# Side-chain swaps in an antibody Fv against an archaeal thioredoxin-like protein

The target is a thioredoxin-like fold domain-containing protein from Archaea.

Target sequence: MPPTEIKLVKELGYERIECTCGMAVLSKDPTPEITATVKKIAVEEGAKFSIIDTSVHPEVIKKYNIRELPAVIIGKNTYSIDENILRSAIRKEKA

Starting Fv, with VH and VL each numbered sequentially: VH: EVQLVESGGGLVQPGGSLRLSCAASGYTIRYYSTHWVRQAPGKGLEWVARVRAFASSTSYNQKFKGRFTLSVDNSKNTAYLQMNSLRAEDTAVYYCARSPGRWWGQGTLVTVSS VL: DIQMTQSPSSLSASVGDRVTITCRSSQSLLGNDGTYRLHWYQQKPGKAPKLLIYTASRLQSGVPSRFSGSGSGTDFTLTISSLQPEDFATYFCSQDYDDPYTFGQGTKVEIK

Folding the sequences together gives this model.
């Protein structure tokens, strides 16, 4: 069976920096503490973690009826950032 | 600290227009749903509209379709409710609220009277 | 539109009484995540509504434990186990399952 996946959906910011290559645009996580919290839950529950940047994939918002950012997708369902809810949802998806 | 402050209410004649503001602080308004809810004197709560700036999405109570327009200025962290063709029955306190509905402003009174 | 019907419209009670308020929706409020999109608010005169219970049964942070919510499908109940002086207010249920969002007509809880 494929591993259970937890996807953190958020809008990443960006910074313009100057380097020897000229001008570069770098993604910046505006909420790194939320990212760390969700990643920790994924590791502890044995789920694969990934981030979906709505700046790159805006179609996800409509597909999953996302009501606020950031949000978490597990299976076909969308969840707000709540540790007990997320752990319960991962365990249910694994079963 | 999350705060929402409504402004722009006042007395207006029937057929007039008014723009309400909902200034948000303590969070980025773009990433949350912002609602307008109104309450006529001595009456219950009535949902008016919702905007989700991150989704370029608005939804209106059909009762107000064509008269009210909701928008967000991300640089000012503020939502706006443009109300046109106002009627006496639009007299109410107008609240803005953030989903999930824990945070409400204190409201701004709109009085539509001759 | 989803109709929200509260009962009773008003009640009189004494401090220490157990109070129950019901809310019925015209259709199921069960969301895709397995929670009910039903919320309870308290409102005092001249003040904005205050969230008490979200998703039918979860107590909002800072709300006293004498408040509880229950129910499923279309029938929901707010319970105050031992009424306190600060609980005399109007209570509303609401749904955010589908647009337009709608509220119950309110239940005024008055001192006896």
């Amino acid at each position: 069976m494929p591993p259970t996946e937890i996807k953190l959906v958020k809008e990443l910011g960006y910074e313009r920096i100057e380097c020897t290559c000229g001008m570069a645009v770098l993604s910046k996580d505006p909420t790194p503490e939320i990212t760390a919290t969700v990643k920790k839950i994924a590791v502890e529950e044995g789920a694969k973690f990934s981030i979906i940047d709505t700046s790159v994939h805006p179609e996800v918002i409509k597909k999953y009826n996302i009501r606020e950012l950031p949000a978490v997708i597990i299976g076909k369902n969308t969840y707000s950032i709540d540790e007990n809810i997320l752990r319960s949802a991962i365990r249910k998806e694994k079963a | 600290e999350v705060q929402l402050v409504e402004s722009g209410g006042g007395l207006v004649q029937p057929g007039g227009s008014l723009r309400l503001s909902c200034a948000a602080s303590g969070y980025t308004i773009r990433y949350y749903s912002t609602h307008w809810v109104r309450q006529a004197p001595g009456k219950g709560l009535e949902w008016v509209a919702r905007v989700r700036a991150f989704a370029s999405s608005t939804s209106y109570n059909q009762k107000f379709k064509g008269r009210f327009t909701l928008s967000v200025d991300n640089s000012k962290n503020t939502a706006y409710l443009q109300m046109n063709s106002l009627r006496a029955e639009d007299t109410a306190v107008y609240y803005c609220a953030r989903s999930p509905g824990r945070w409400w402003g204190q409201g701004t009174l709109v009085t539509v009277s001759s | 539109d989803i109709q929200m019907t509260q009962s009773p419209s008003s009640l009189s009670a004494s401090v220490g009484d157990r109070v129950t308020i019901t809310c019925r929706s015209s259709q199921s409020l069960l969301g895709n995540d397995g929670t009910y999109r039903l919320h309870w608010y308290q409102q005092k005169p001249g003040k904005a509504p205050k969230l008490l219970i979200y998703t039918a049964s979860r107590l909002q942070s800072g709300v006293p434990s004498r408040f509880s919510g229950s129910g499923s499908g279309t029938d929901f109940t707010l319970t105050i186990s031992s009424l306190q002086p600060e609980d005399f207010a109007t209570y509303f249920c609401s749904q955010d399952y589908d647009d337009p969002y709608t509220f119950g007509q309110g239940t005024k809880v008055e001192i006896k």

None of these binders has been made or tested, so every structure and binding effect here is a prediction.

## VH Phe54Ile

Q: What happens when VH Phe54 in the starting design, our baseline, becomes isoleucine?

A: Predicted binding is reduced. Phe54, in CDR-H2, rests against the target's helical Ile61 and its loop from Ile66 to Leu69. The isoleucine design cannot be placed reliably on the target. A smaller, branched side chain probably cannot cover the same surface as the flat ring.

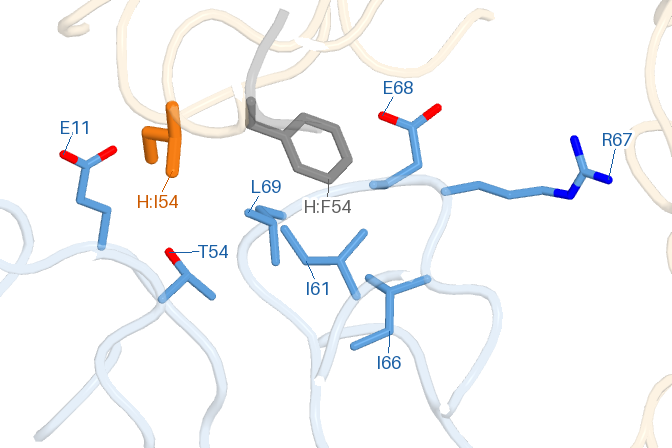
VH Phe54Ile near target Ile61 and Ile66 to Leu69, with the old side chain gray, the new one orange and target residues blue. In every panel, a dashed line is a polar contact in that particular model; the description keeps to bonds found in a majority of the models.

## VH Phe54Leu + VL Asp33Asn + VL Tyr97Pro

Q: How does leucine fare at VH 54, together with VL Asp33Asn + VL Tyr97Pro?

A: This design also reduces predicted binding. In the baseline, VL Asp33 of CDR-L1 lies against target Tyr79, and VL Tyr97 of CDR-L3 grazes target Arg67. No dependable pose emerges after the swaps. Losing the Phe54 ring is a plausible cause, but the other changes may share the blame.

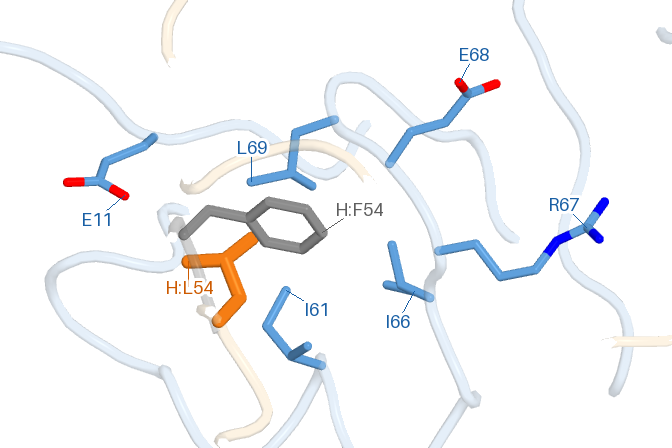
VH Phe54Leu beside target Ile61 and Ile66 to Leu69.

## VH Tyr31Lys

Q: What does lysine do in place of VH Tyr31, in CDR-H1?

A: It reduces predicted binding. Tyr31 sits against target Glu11 and Leu69, and its backbone hydrogen-bonds to that of Leu69. With lysine, the binding position is uncertain. A positive charge might seem to suit Glu11, but the ring's broad surface appears to matter more.

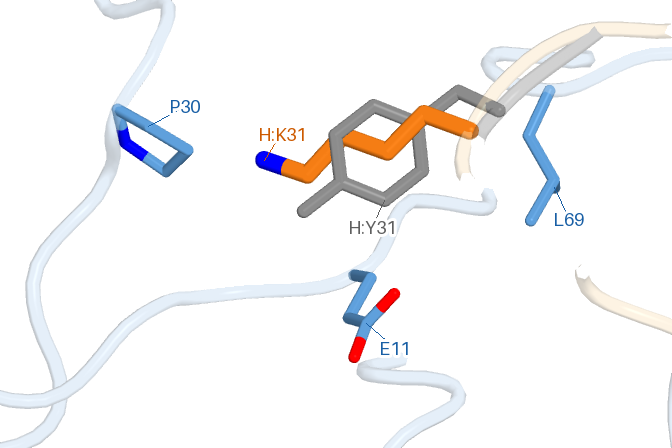
VH Tyr31Lys with target Glu11, Pro30 and Leu69.

## VH Pro100Leu

Q: Suppose VH Pro100, in CDR-H3, becomes leucine. What follows?

A: Predicted binding is reduced. The proline only brushes target Glu68, yet the leucine design has no convincing pose. So light a contact does not explain the result.

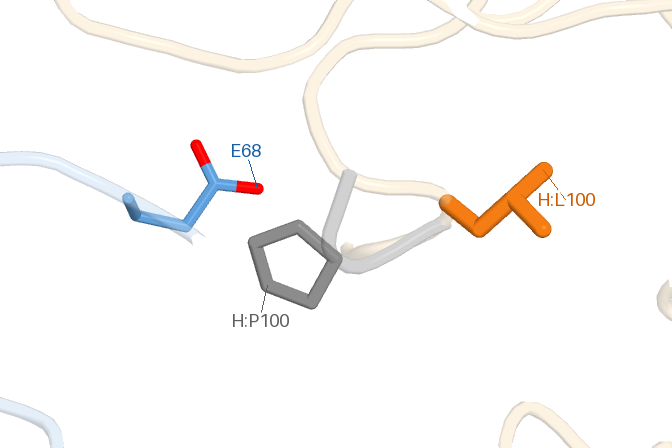
VH Pro100Leu and target Glu68.

## VL Asp96Ser

Q: What comes of putting serine at VL Asp96, in CDR-L3?

A: Again, predicted binding is reduced. Asp96 forms a salt bridge with target Arg67 and also hydrogen-bonds to it through the backbone. The serine design is not placed with confidence. Removing the negative charge may be costly because VH Arg52 and VL Arg37 both hold positive charges close to that same arginine.

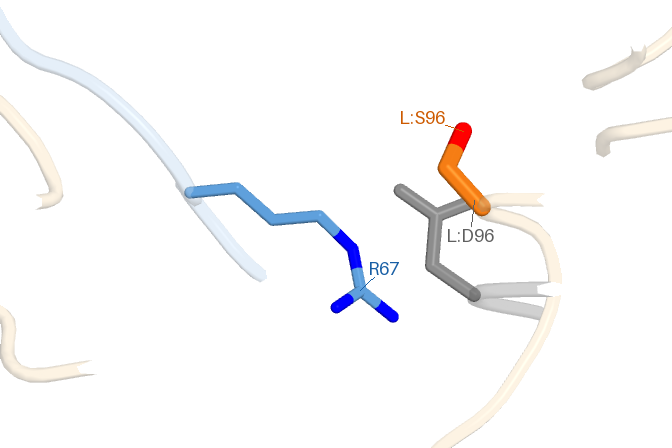
VL Asp96Ser next to target Arg67.

## VH Pro100Tyr

Q: And what about tyrosine at VH 100?

A: Predicted binding is improved, and this design becomes the baseline. The proline's faint touch on target Glu68 disappears, and Tyr100 makes no consistent contact of its own. The contacts leave the gain unexplained, though an indirect effect on the shape of CDR-H3 is possible.

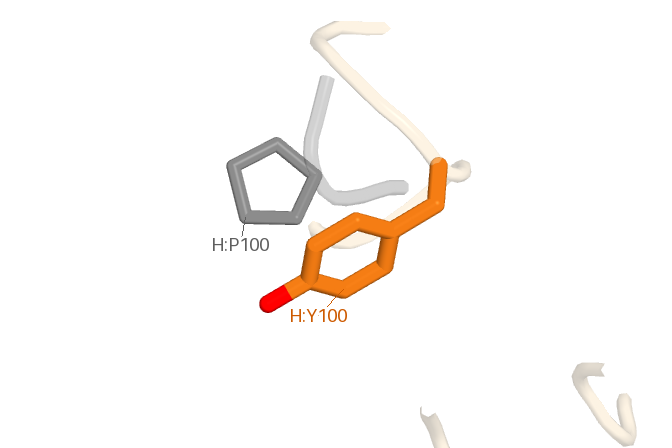
VH Pro100Tyr, with the old binder laid onto the new pose and no target residue near enough to draw.

## VH Tyr32Lys

Q: How does the design respond to lysine at VH Tyr32, in CDR-H1?

A: The swap improves predicted binding and joins Tyr100 in the baseline. Tyr32 lies against target Glu68. Lysine keeps that contact and adds a hydrogen bond to the backbone of target Leu69, while elsewhere VL Arg58 settles against target Ile85. A long, flexible chain ending in a positive hydrogen-bond donor seems well suited to this spot beside an acidic residue.

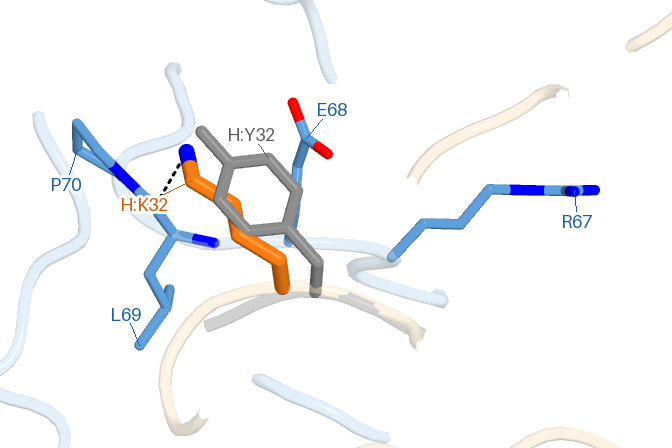
VH Tyr32Lys along the target loop from Arg67 to Pro70.

## VL Gly31Tyr

Q: What is the effect of a tyrosine at VL Gly31, in CDR-L1?

A: Predicted binding is essentially unchanged, so the baseline stays. The glycine has no lasting contact with the target. Tyrosine reaches target Asn65 with a hydrogen bond, and the backbone of VL Tyr97 gains one to target Arg67. New hydrogen bonds need not bring a net gain, perhaps because water satisfies exposed polar groups about as well.

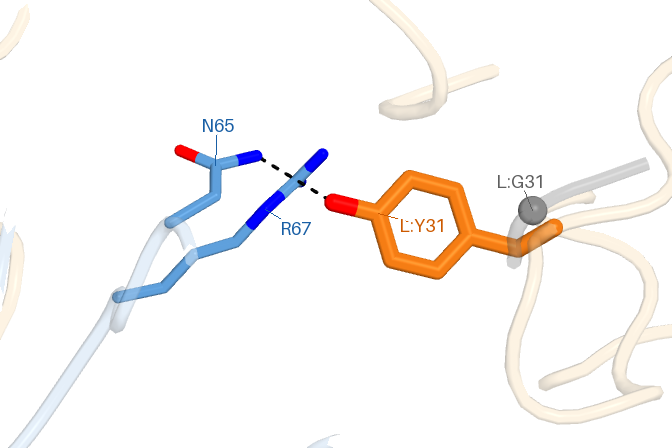
VL Gly31Tyr with target Asn65 and Arg67.

## VH Ser56Asn

Q: What if VH Ser56, in CDR-H2, becomes asparagine?

A: The swap leaves predicted binding about the same and is not kept. Neither side chain engages the target consistently, so this exchange of small polar residues probably has little to act on.

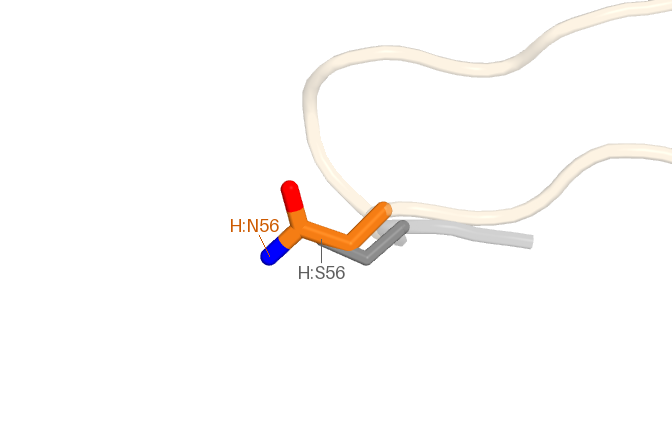
VH Ser56Asn, with no target residue close enough to be drawn.

## VH Ser33Tyr + VL Arg37His + VL Tyr97Phe

Q: What do VH Ser33Tyr + VL Arg37His + VL Tyr97Phe, all near target Arg67, do together?

A: Predicted binding is sharply reduced. In the baseline, VH Ser33 hydrogen-bonds to the backbone of target Arg67, VL Arg37 puts a like charge near it, and VL Tyr97 skims it. The new design has no trustworthy pose. A bulky tyrosine may not fit where serine meets the target backbone, but no swap is isolated here.

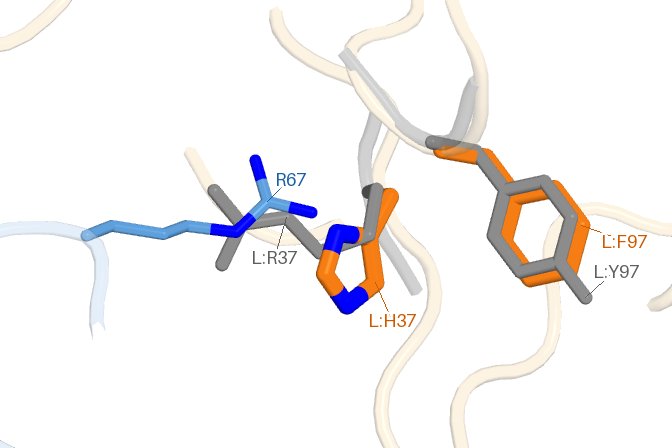
VL Arg37His + VL Tyr97Phe near target Arg67, with the variant laid onto the earlier design's pose.

## VH Lys32Tyr + VH Ser56Asn + VL Gly31Tyr

Q: What happens if VH 32 returns to tyrosine alongside VH Ser56Asn + VL Gly31Tyr?

A: The combination reduces predicted binding. VH Tyr32 still meets target Glu68 but lacks lysine's hydrogen bond to the Leu69 backbone. VH Asn56 makes no regular contact, VL Tyr31 bonds to target Asn65, and VL Asp33 gains contact with target Tyr79. Since the swaps at VH 56 and VL 31 are each neutral alone, losing the lysine is the likeliest cause.

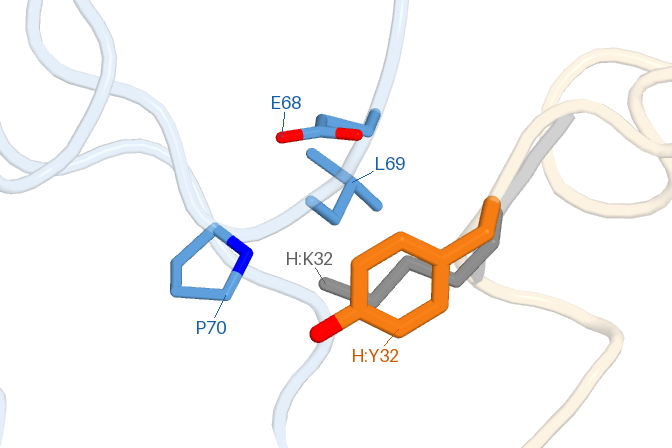
VH Lys32Tyr beside target Glu68, Leu69 and Pro70.

## VH Phe54Tyr

Q: How does adding a hydroxyl to the ring at VH 54 turn out?

A: Predicted binding is reduced. Tyrosine keeps the contacts with target Ile61, Arg67, Glu68 and Leu69, and forms hydrogen bonds to the backbone of Ile66, Arg67 and Glu68. However, it no longer packs against Ile66. Those bonds may not repay the cost of taking a hydroxyl out of water and disturbing the ring's fit.

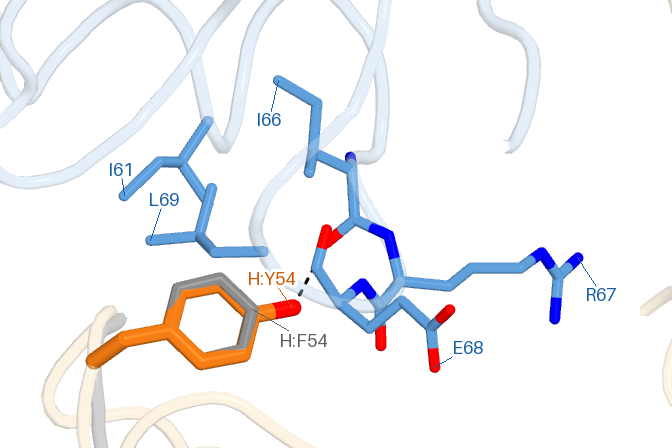
VH Phe54Tyr among target Ile61 and Ile66 to Leu69.

## VL Arg58Thr

Q: What does shortening VL Arg58, in CDR-L2, to threonine do?

A: Predicted binding is about unchanged, and the baseline keeps its arginine. Arg58 leans on target Ile85, whereas threonine makes no stable contact. That interaction therefore seems to contribute little.

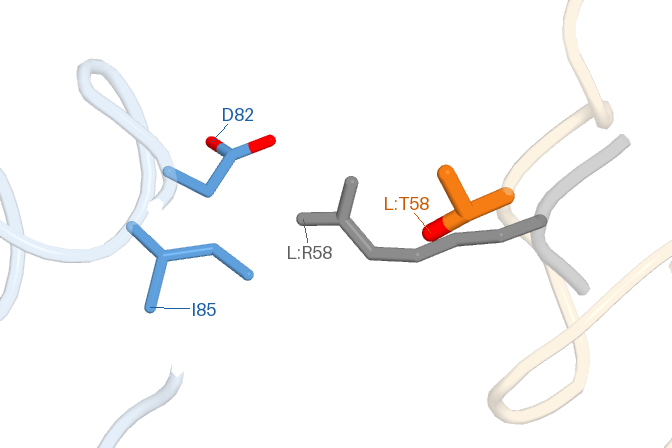
VL Arg58Thr with target Asp82 and Ile85.

## VH Lys32Met

Q: How does methionine compare with lysine at VH 32?

A: With methionine, predicted binding is reduced. It is similarly long and flexible and still lies against target Glu68, but the hydrogen bond to the Leu69 backbone is gone. Together with the tyrosine results, this suggests that lysine's charged amino tip is what counts.

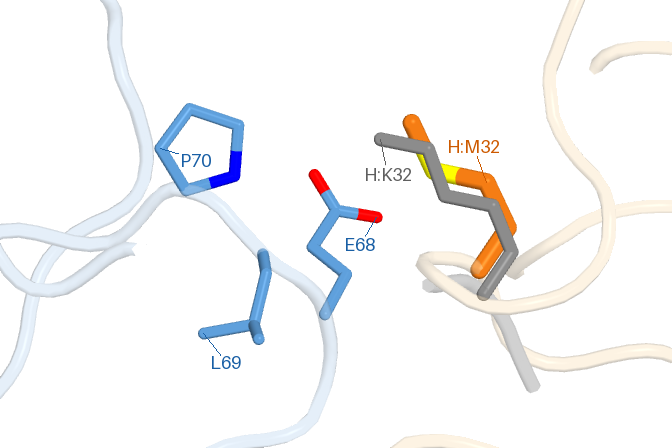
VH Lys32Met near target Glu68, Leu69 and Pro70.

## VH Tyr31Lys + VH Ser99Arg + VL Arg58Leu

Q: What results from VH Tyr31Lys + VH Ser99Arg + VL Arg58Leu?

A: Predicted binding is greatly reduced. In the baseline, VH Tyr31 contacts and hydrogen-bonds to target Glu11 and Leu69, VH Ser99 of CDR-H3 bonds to target Glu68, and VL Arg58 touches target Ile85. After the swaps, the pose is unresolved. Tyr31Lys is unfavorable alone in the starting design and probably contributes, while a long arginine at VH 99 may add crowding.

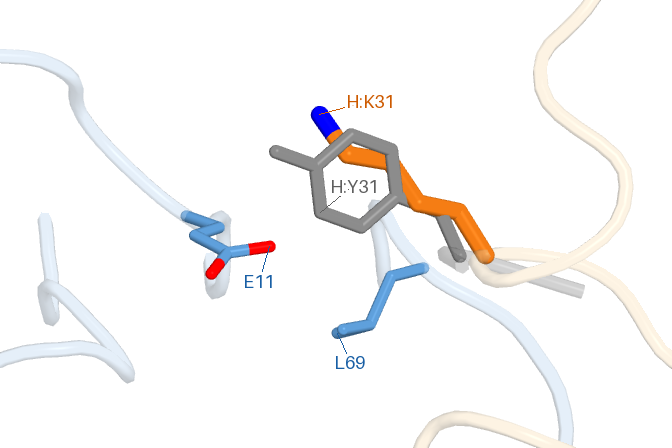
VH Tyr31Lys with target Glu11 and Leu69.

## VH Arg30Lys + VH Phe54Val + VL Asp33Lys

Q: Where do VH Arg30Lys + VH Phe54Val + VL Asp33Lys take the design?

A: Here too, predicted binding is much reduced. In the baseline, VH Arg30 forms a salt bridge with target Glu11, VH Phe54 covers target Ile61 and the nearby loop, and VL Asp33 grazes target Asn77 and Thr78. No reliable complex is modelled for the variant. Given the isoleucine result, the still smaller valine is a strong suspect, although the effects cannot be separated.

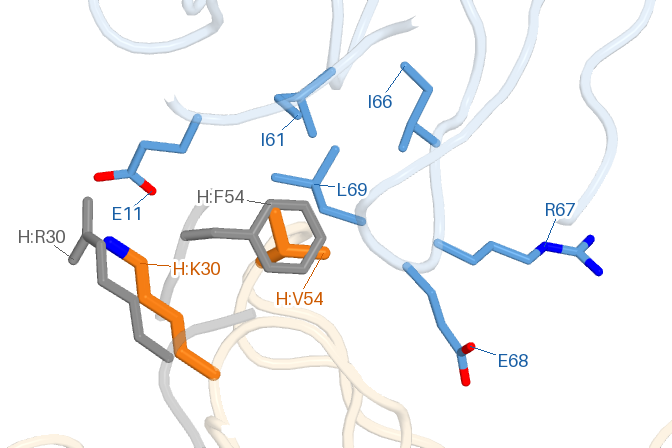
VH Phe54Val + VH Arg30Lys with target Glu11, Ile61 and Ile66 to Leu69.

## VH Tyr100Pro + VL Gly31Tyr + VL Tyr101Trp

Q: What happens when VH 100 returns to proline along with VL Gly31Tyr + VL Tyr101Trp?

A: Predicted binding is improved, and all three swaps enter the baseline. VL Tyr31 now lies against target Arg67 and hydrogen-bonds to it, a pairing that suits an aromatic ring and arginine's flat, charged end. VH Pro100 again brushes target Glu68. In CDR-L3, VL Trp101 loses the tyrosine's slight touch on Arg67 and makes no persistent contact.

The surrounding contacts shift too. VL Asn32 and Asp33 meet Asn77 and Tyr79 on a target strand, and the VL Tyr97 backbone bonds to Arg67. Meanwhile VH Ser99 loses its bond to target Glu68, VL Arg58 leaves target Ile85, and VL Asp96 loses its salt bridge to Arg67. Gly31Tyr is neutral alone and Tyr101Trp is never isolated, so the credit goes to the combination, which may reseat the VL loops.

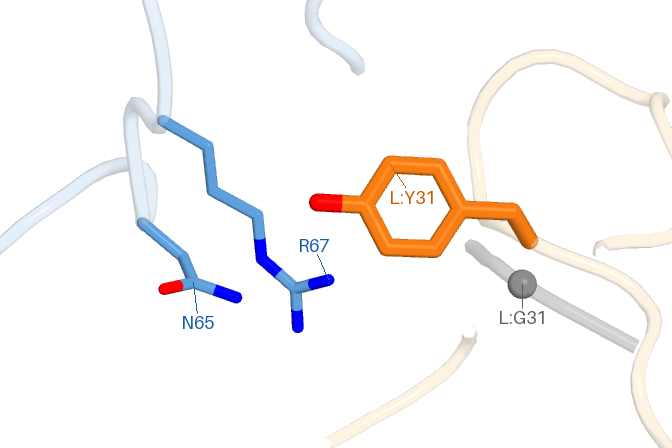
VL Gly31Tyr beside target Asn65 and Arg67.

## VH Lys32Tyr + VL Asp33Glu + VL Arg37Tyr

Q: How does the design fare with VH Lys32Tyr + VL Asp33Glu + VL Arg37Tyr?

A: Predicted binding is reduced. VH Tyr32 still touches target Glu68 but gives up lysine's salt bridge to it and the bond to the Leu69 backbone. VL Glu33 trades contact with target Tyr79 for a salt bridge to target Lys92. VL Tyr37 rests on target Arg67, removing a nearby like charge.

Elsewhere, VH Ala55 meets target Ile61, while VL Tyr31 stops packing against Arg67 and bonds to the backbone of target Thr78. Losing Lys32 fits the earlier results as a cause, but the VL swaps cannot be judged separately.

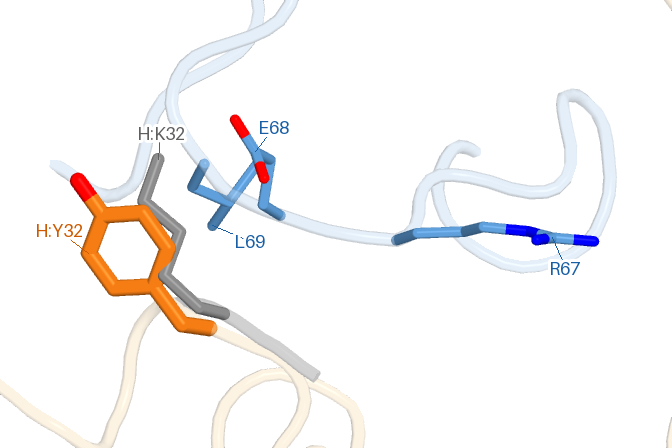
VH Lys32Tyr with target Arg67, Glu68 and Leu69.

## What this target wants from a binder

The best design overall differs from the start by VH Tyr32Lys + VL Gly31Tyr + VL Tyr101Trp, with VH 100 back at proline. Its predicted binding is greatly improved over the start, and its modelled interface carries moderate confidence.

Final sequence: VH: EVQLVESGGGLVQPGGSLRLSCAASGYTIRYKSTHWVRQAPGKGLEWVARVRAFASSTSYNQKFKGRFTLSVDNSKNTAYLQMNSLRAEDTAVYYCARSPGRWWGQGTLVTVSS VL: DIQMTQSPSSLSASVGDRVTITCRSSQSLLYNDGTYRLHWYQQKPGKAPKLLIYTASRLQSGVPSRFSGSGSGTDFTLTISSLQPEDFATYFCSQDYDDPWTFGQGTKVEIK

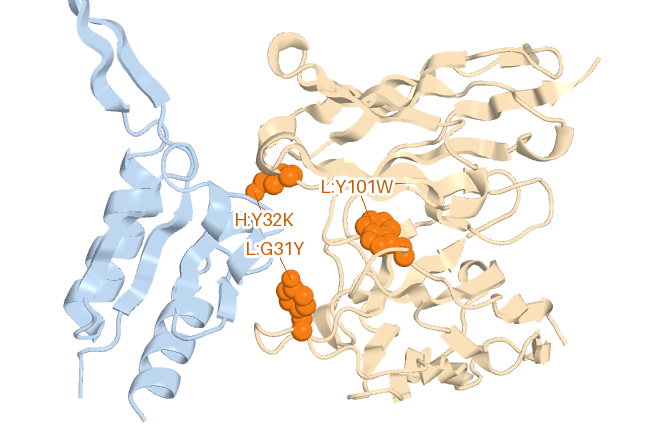
The whole final complex, with the target pale blue, the binder pale orange and the side chains that differ from the start as orange spheres.

The predictions favor a binder centered on the target loop from Ile66 to Leu69, with the clearest preferences in VH. Position 54 does best with phenylalanine, a plain aromatic ring spanning that loop and target Ile61. Position 31 favors tyrosine against target Glu11 and Leu69. Position 32 favors lysine, whose positive tip can pair with target Glu68 and bond to the Leu69 backbone. VH Arg30 at target Glu11 and the small VH Ser33 at the Arg67 backbone complete this side, though neither is varied alone.

Target Arg67 is met by VL Tyr31, the backbones of VL Asp96 and Tyr97, and a salt bridge from VL Asp98. Aspartate is favored over serine at VL 96, although its own salt bridge is absent from the final model. VL Asn32 and Asp33 extend the interface to target Asn77 and Tyr79. VH 56 and VL 58 appear tolerant, while the contacts offer no rule for VH 100.

The predictions argue against aliphatic side chains or an added hydroxyl at VH 54, lysine at VH 31, and tyrosine or methionine at VH 32. They favor preserving the fit and charge pairing around the target loop over simply adding hydrogen bonds.